# Nanobody design against a Lin0512 family protein from Thermodesulfobium

Target sequence: MKKRLLIEMGMGVDQHGQSPTKAAIKAIKNAIQNVYITGLIEIFNVKNLSEIEIVAELALPHPAEVNIEEVKKAFPIQGNIEVIVKEGGMSIRALKIEELKDISNEIIICCAAVSVFVNVN

Starting nanobody (VHH): EVQLVESGGGQVETGGSLRLSCQASGSLFSIFFIAWFRQRPGKEREFVATIIIKDDITTYGSSVKGRFTISRDNAKSTVYLQMNSLKPEDTAVYYCYAWGEEDNSWGQGTQVTVSS

This is the structural model for those sequences.
């Protein structure tokens, strides 16, 4: 039986390549940094990684454009990682920057919820 | 992208000491934690020690606790692993791993050999 050990929230912003994948990765890393990190490091030392499942739920603009495999690489472990993407977050265009310099800048904001589950016997 | 260079490996007698260094190519401020892992002959890679850069919080594997100490020098962008009271079972390739906002990086490893 799997029990939720923790859930942590994060937010990621990407201004450079207008990349949903980069915003998602930043959101996940922000969530992990906010977790009780000693507990996460001890979990990464668990001998049986099959007893741990991570579920990352991401809300952001352009969810179909997210590269799930690259998002999974953002985690400091390999193992049972599920990434769920859905429409949400914010997409902001800086109109004043366009008027000044011909540069189009889209800002993408991703919200993340990272849950860690452990198998309890 | 962060590059990691390990150094300080070598051969030492049982009971001896070595200090490993892991130098990052940029500032440690972009890194959340640095960890040491090792791979003993015929075994899977195992956790040795970690340091959280922001807080200096350290965690050690049970087989090395009390013998190894992880530390850092921000000015040199370097993390150290002081290994004391070495045993033959500490013989392994030691890897430095950095996990940060923009990058996850492994070093190429440095060999430590502890002779009987």
């Amino acid at each position: 039986m799997k029990k939720r050990l923790l859930i942590e929230m994060g937010m990621g912003v990407d201004q450079h390549g207008q990349s949903p994948t980069k915003a998602a990765i930043k959101a996940i890393k922000n969530a992990i940094q906010n977790v009780y990190i000693t507990g996460l490091i001890e979990i990464f030392n668990v001998k049986n990684l099959s007893e741990i499942e991570i579920v990352a739920e991401l809300a952001l603009p352009h969810p179909a454009e997210v590269n799930i495999e690259e998002v999974k690489k953002a985690f400091p472990i390999q193992g049972n990682i599920e990434v769920i993407v859905k429409e949400g977050g914010m997409s902001i265009r800086a109109l004043k920057i366009e008027e000044l310099k011909d540069i189009s800048n889209e800002i993408i904001i991703c919200c993340a919820a990272v849950s860690v589950f452990v198998n309890v016997n | 992208e962060v590059q990691l260079v390990e150094s300080g490996g070598g051969q030492v007698e049982t009971g001896g000491s070595l200090r490993l260094s892991c130098q990052a190519s940029g500032s440690l401020f972009s890194i959340f934690f640095i960890a040491w892992f090792r791979q003993r002959p015929g075994k899977e890679r195992e956790f040795v020690a970690t340091i959280i850069i922001k807080d200096d919080i350290t965690t050690y594997g049970s087989s090395v606790k009390g013998r190894f100490t992880i530390s850092r020098d921000n000015a040199k962008s370097t993390v150290y692993l002081q290994m004391n009271s070495l045993k033959p079972e500490d013989t392994a390739v030691y890897y430095c791993y950095a996990w940060g906002e923009e990058d996850n990086s492994w070093g190429q490893g440095t060999q430590v050999t502890v002779s009987s």

The site consisted of helical target residues (K29, I32, Q33, I37, T38, I41, E42, K73 and A74) and loop residues (Y36, N45, F75 and P76). The starting nanobody met target K29, I32, K73, A74 and P76 with CDR3, Q33 and P76 with CDR1, and I37, I41 and N45 with CDR2 and the framework. Numbering is sequential along each chain, without an antibody scheme.

All structures and mutation effects were inferred from computational predictions, not measured.

## 1. Y97I + G100W

Y97I + G100W, both in CDR3, sharply lowered predicted affinity. Binder Y97 had rested against target P76, and the backbone of binder G100 had hydrogen-bonded to target K29. The candidate could not be placed reliably on the target. Losing the ring or crowding the glycine position could each be responsible.

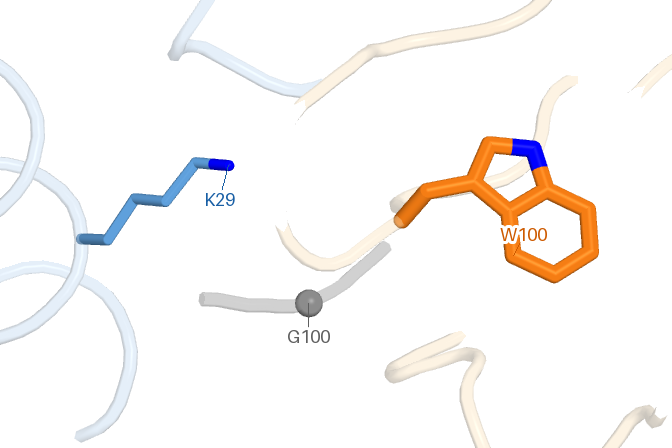
G100W near target K29, with the old side chain gray, the new one orange and target residues blue. Dashes in these pictures mark polar contacts in a single prediction; the description keeps to bonds found in a majority of the models.

## 2. T50V + I52L

With T50V + I52L in CDR2, predicted affinity was about the same. Binder T50 had packed against target I41, whereas V50 only grazed T38 and I41. Binder position 52 switched from target I37 to T38, while binder F32 gained contact with target K29 and binder W99 with target F75. The starting design was kept.

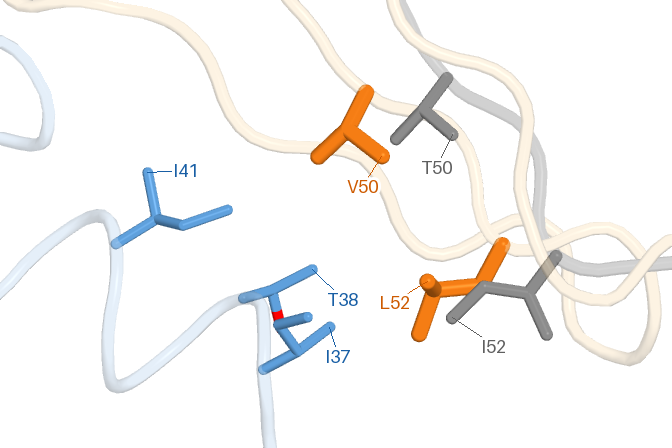
T50V and I52L with target I37, T38 and I41.

## 3. D103A

The CDR3 mutation D103A gave a better predicted binder. Aspartate and alanine both only brushed target K29, so the contacts do not explain the gain. Removing the charge may have favored a suitable loop shape. This candidate became the best design so far.

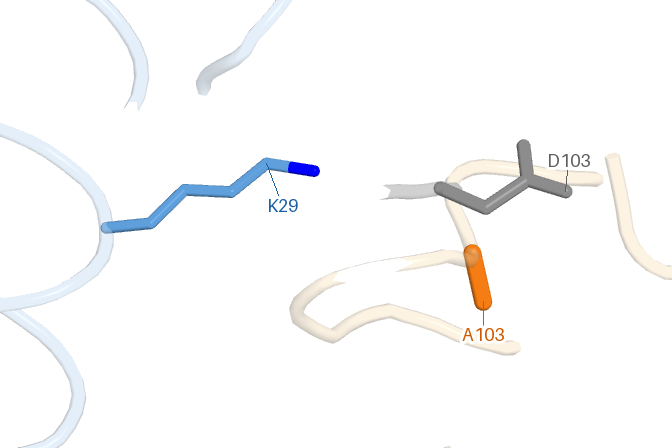
D103A beside target K29.

## 4. T59S

T59S in CDR2 left predicted affinity essentially unchanged. Binder T59 had leaned on target I41, while the smaller serine made only a glancing contact with target E42. The threonine methyl group appeared dispensable, but the mutation was not adopted here.

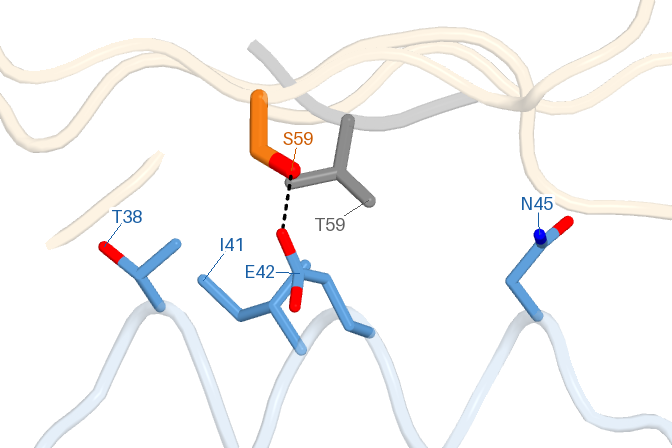
T59S with target T38, I41, E42 and N45.

## 5. T58Y

T58Y, also in CDR2, made no appreciable difference to the modelled interface. Neither residue kept a consistent contact with the target, which probably explains why a much larger side chain was tolerated. The binder retained T58.

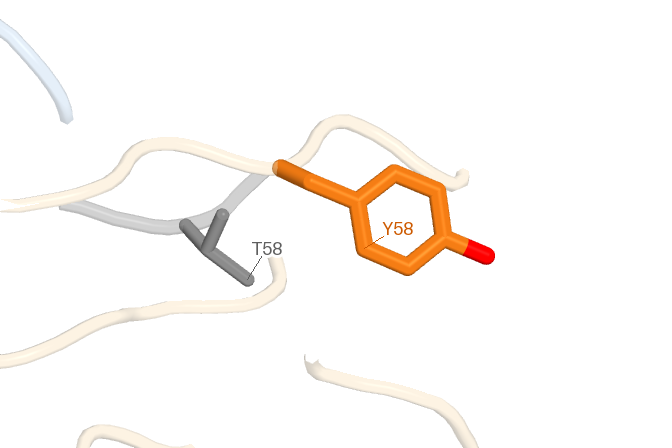
T58Y, with no target residue close enough to be drawn.

## 6. W99L

W99L in CDR3 produced a far poorer predicted binder. Binder W99 had packed against target K29, I32, Q33 and P76 and hydrogen-bonded to the backbone of target A74. With leucine, no dependable binding arrangement emerged. Leucine is hydrophobic too, but lacks the broad ring and NH donor that probably anchored the loop.

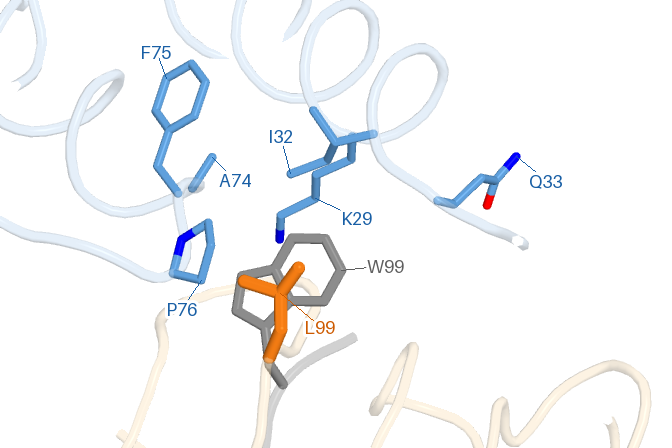
W99L among target K29, I32, Q33, A74, F75 and P76.

## 7. F32Q + I57H

F32Q in CDR1 and I57H in CDR2 were together expected to reduce affinity greatly. Binder F32 had lain against target Q33 and I37, while binder I57 had scarcely reached target T38. The candidate's position on the target was uncertain. Lost aromatic packing is a plausible cause, although the histidine may have contributed.

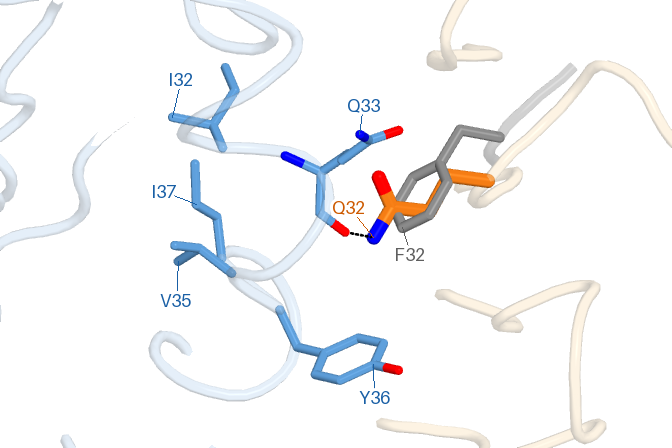
F32Q with target I32, Q33, V35, Y36 and I37.

## 8. I57M + Y97L

The modelled interface deteriorated with I57M in CDR2 and Y97L in CDR3. Binder M57 lost the isoleucine's faint contact with target T38, while binder L97 still packed against target P76. A flat aromatic face may suit the proline ring better than a branched side chain, but the two mutations were not separated.

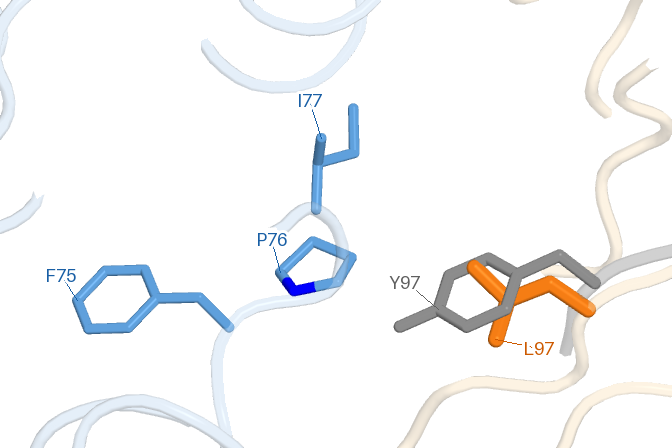
Y97L with target F75, P76 and I77.

## 9. T50I + T59S

T50I + T59S in CDR2 raised predicted affinity. Both binder threonines had packed against target I41. S59 kept that contact, while I50 only skimmed target I37 and I41, so the contacts offer no clear explanation. T59S alone had been neutral, which points to I50, either by itself or in combination with the serine. Both mutations joined D103A in the best design so far.

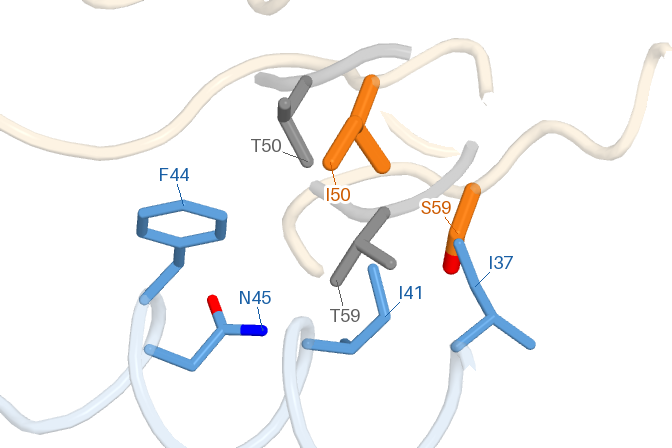
T50I and T59S with target I37, I41, F44 and N45.

## 10. F32A + N104D

Predicted affinity was much lower with F32A in CDR1 and N104D in CDR3. Binder A32 still touched target Q33. Binder N104 had hydrogen-bonded to the backbone of target K73, but D104 only brushed K29, K73 and A74. Binder E101 also lost its backbone hydrogen bond to target K29, though binder F47 gained packing against target N45. Aspartate cannot donate to a backbone carbonyl as asparagine can, which may have compounded the loss of the F32 ring.

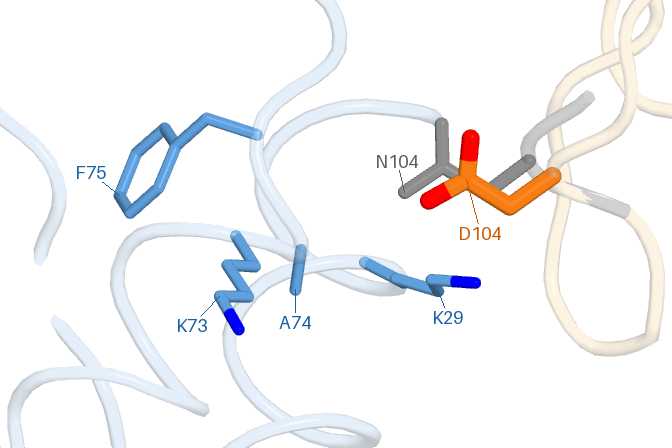
N104D with target K29, K73, A74 and F75.

## 11. F32W + A103T

F32W in CDR1 plus A103T in CDR3 made a poorer predicted binder. Binder W32 packed against target Q33 as phenylalanine had, and binder T103, like alanine, hardly touched target K29. The contacts do not reveal the cause, and either larger side chain may have fitted less well.

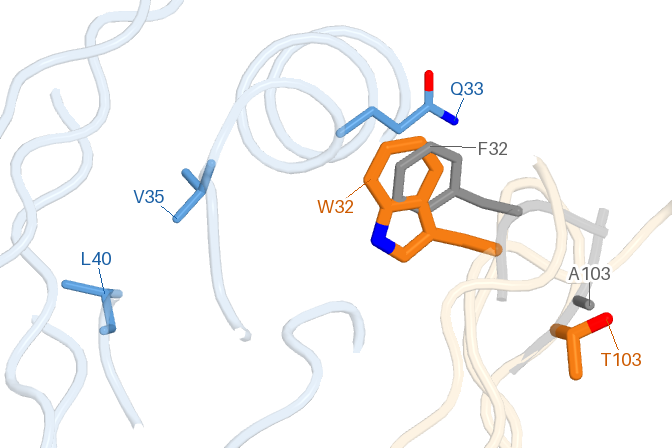
F32W and A103T, with target Q33, V35 and L40.

## 12. Y97I + N104W

With Y97I + N104W in CDR3, the modelled interface deteriorated severely. The mutations replaced the binder's ring against target P76 and its amide bonded to the backbone of target K73. No reliable complex was predicted, and either loss could account for that.

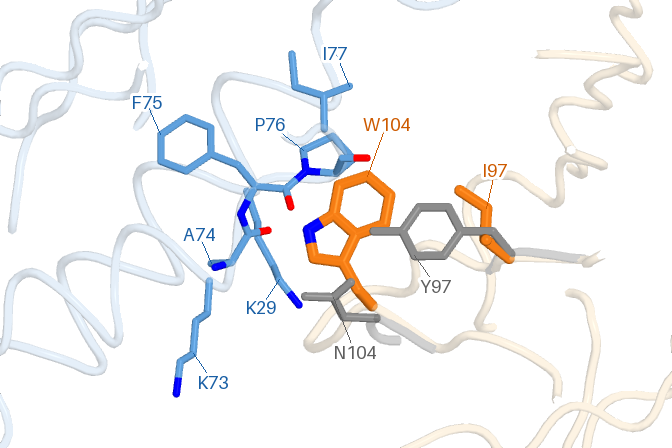
Y97I and N104W laid onto the earlier design's pose, with target K29, K73, A74, F75, P76 and I77.

## 13. F33W + I52L

F33W in CDR1 and I52L in CDR2 were expected to reduce affinity. Binder W33 preserved the packing against target P76. Binder I52 had no persistent contact at this stage, and L52 just reached target T38, while binder S59 lost contact with target I41. I52L had been tolerated in candidate 2, so the bulkier ring is the likelier cause, though the backgrounds differed.

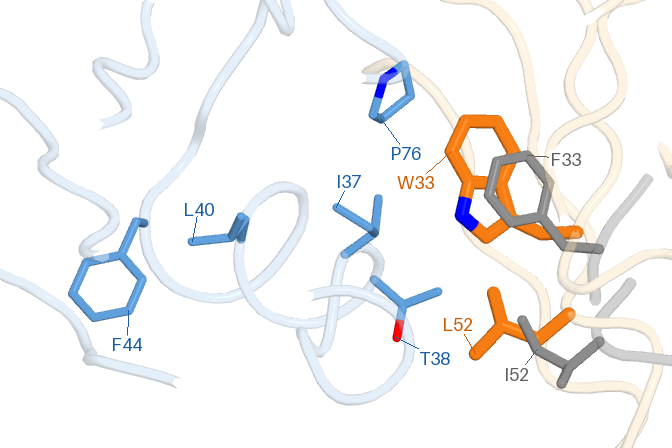
F33W and I52L with target I37, T38, L40, F44 and P76.

## 14. W99M

W99M in CDR3 caused a large drop in predicted affinity. Binder W99 had contacted target K29, I32 and P76 and bonded to the A74 backbone, whereas the methionine candidate could not be positioned with confidence. As with leucine, hydrophobicity alone seemed unable to replace tryptophan's shape and hydrogen bond.

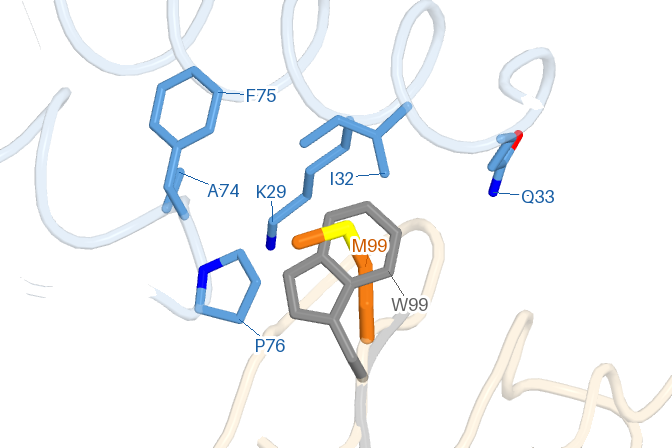
W99M among target K29, I32, Q33, A74, F75 and P76.

## 15. F33Q + Y97L

Combining F33Q in CDR1 with Y97L in CDR3 gave a much poorer predicted binder. Both original rings had packed against target P76, and without them the binder had no well-defined placement. Y97L had accompanied a smaller loss in candidate 8, suggesting that removing the second ring added to the damage.

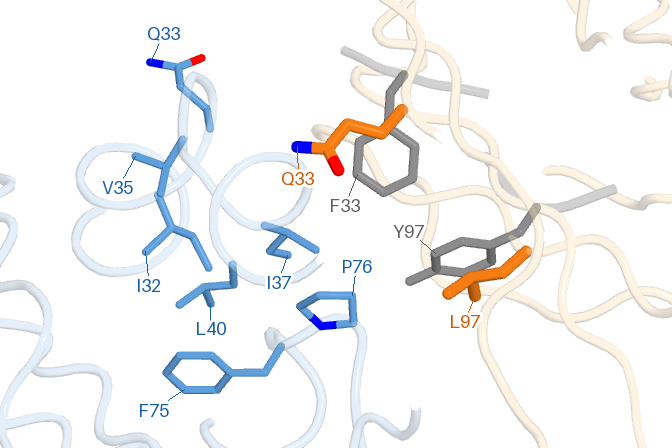
F33Q and Y97L with target I32, Q33, V35, I37, L40, F75 and P76.

## 16. F33V + Y97R

F33V + Y97R, in CDR1 and CDR3, lowered predicted affinity steeply. Both binder rings against target P76 were again removed, and no trustworthy arrangement was found. A short valine and a charged arginine presumably covered this nonpolar patch poorly, though their separate effects are unknown.

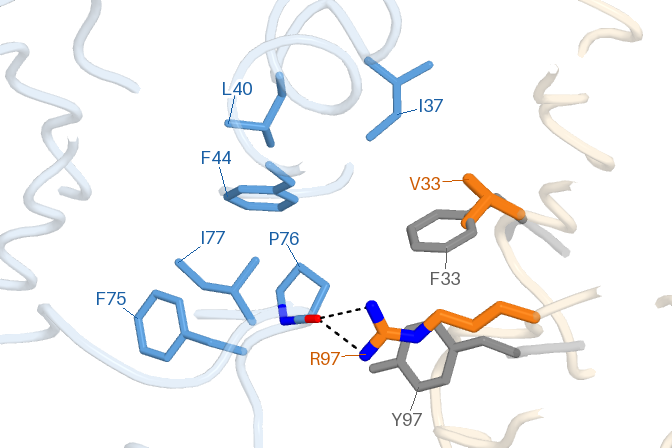
F33V and Y97R with target I37, L40, F44, F75, P76 and I77.

## 17. I57N + E101D

The modelled interface improved with I57N in CDR2 and E101D in CDR3. Binder I57 had lacked a stable contact, but N57 packed against target T38, as binder I52 now did too. Binder D101 kept the backbone hydrogen bond to target K29 and added a hydrogen bond to target Q33. The shorter acid may be better placed for that glutamine, and asparagine may suit the threonine's polar surface. Neither mutation was tested alone, and both entered the best design so far.

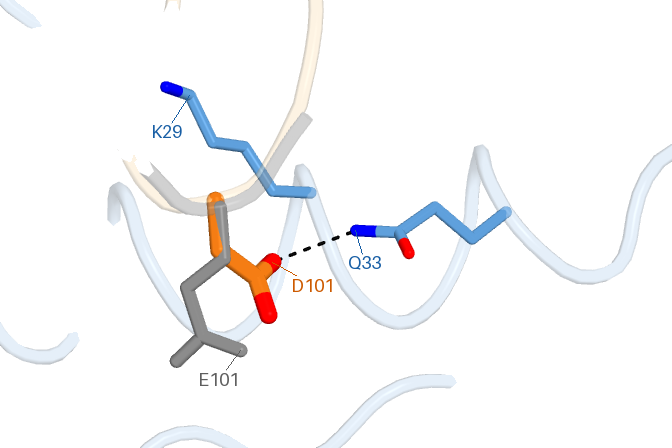
E101D with target K29 and Q33.

## 18. N104Y

N104Y in CDR3 was expected to reduce affinity substantially. Binder Y104 traded the hydrogen bond to the target K73 backbone for one to target Q78, and binder D101 lost its bond to target Q33. New hydrogen bonds from binder Y97 to the target P76 backbone and from the binder E102 backbone to target K29 did not compensate. The large ring probably shifted the loop out of a better arrangement.

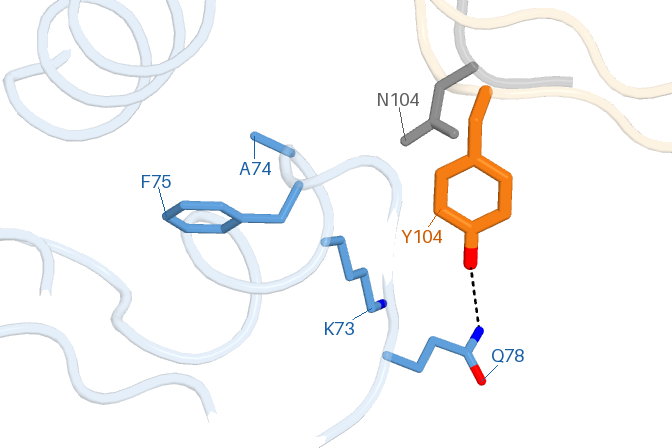
N104Y with target K73, A74, F75 and Q78.

## Final design

Candidate 17 was best overall, carrying T50I + I57N + T59S + E101D + D103A. It was a far better predicted binder than the starting nanobody, with a confidently modelled interface.

Final sequence: EVQLVESGGGQVETGGSLRLSCQASGSLFSIFFIAWFRQRPGKEREFVAIIIIKDDNTSYGSSVKGRFTISRDNAKSTVYLQMNSLKPEDTAVYYCYAWGDEANSWGQGTQVTVSS

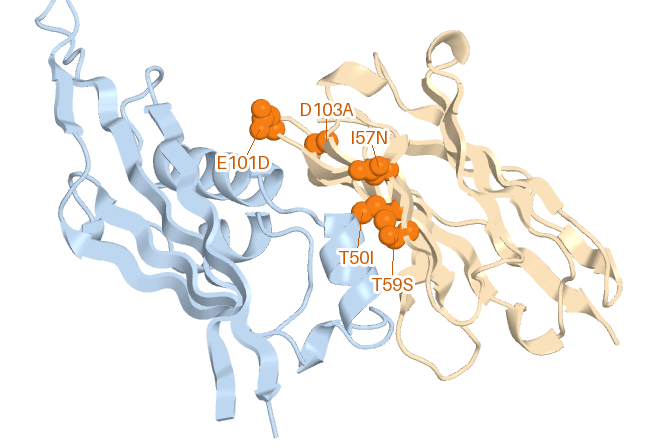
The final complex, with the target pale blue, the binder pale orange and side chains that differ from the start as orange spheres.

## What the predictions favor

The predictions favor an aromatic core around target P76. The clearest requirement was binder W99, which spanned target K29, I32, Q33 and P76 and bonded to the A74 backbone. Binder F33 and Y97 also covered P76, and F32 lay against target Q33. Every candidate altering these three had lower predicted affinity, although always with a second mutation present.

In CDR3, they favor compact residues: binder G100 and D101 with backbone bonds to target K29, D101 also reaching Q33, alanine at 103, and N104 bonded to the target K73 backbone.

Along target T38, I41 and E42, the favored design combined hydrophobic binder F47, I50 and I52 with small polar N57 and S59. In its model, binder S59 hydrogen-bonded to target E42, and framework K65 formed a salt bridge with the same glutamate.

The predictions argue against aliphatic replacements for binder W99, removing the rings around target P76, and putting a bulky residue at binder position 104.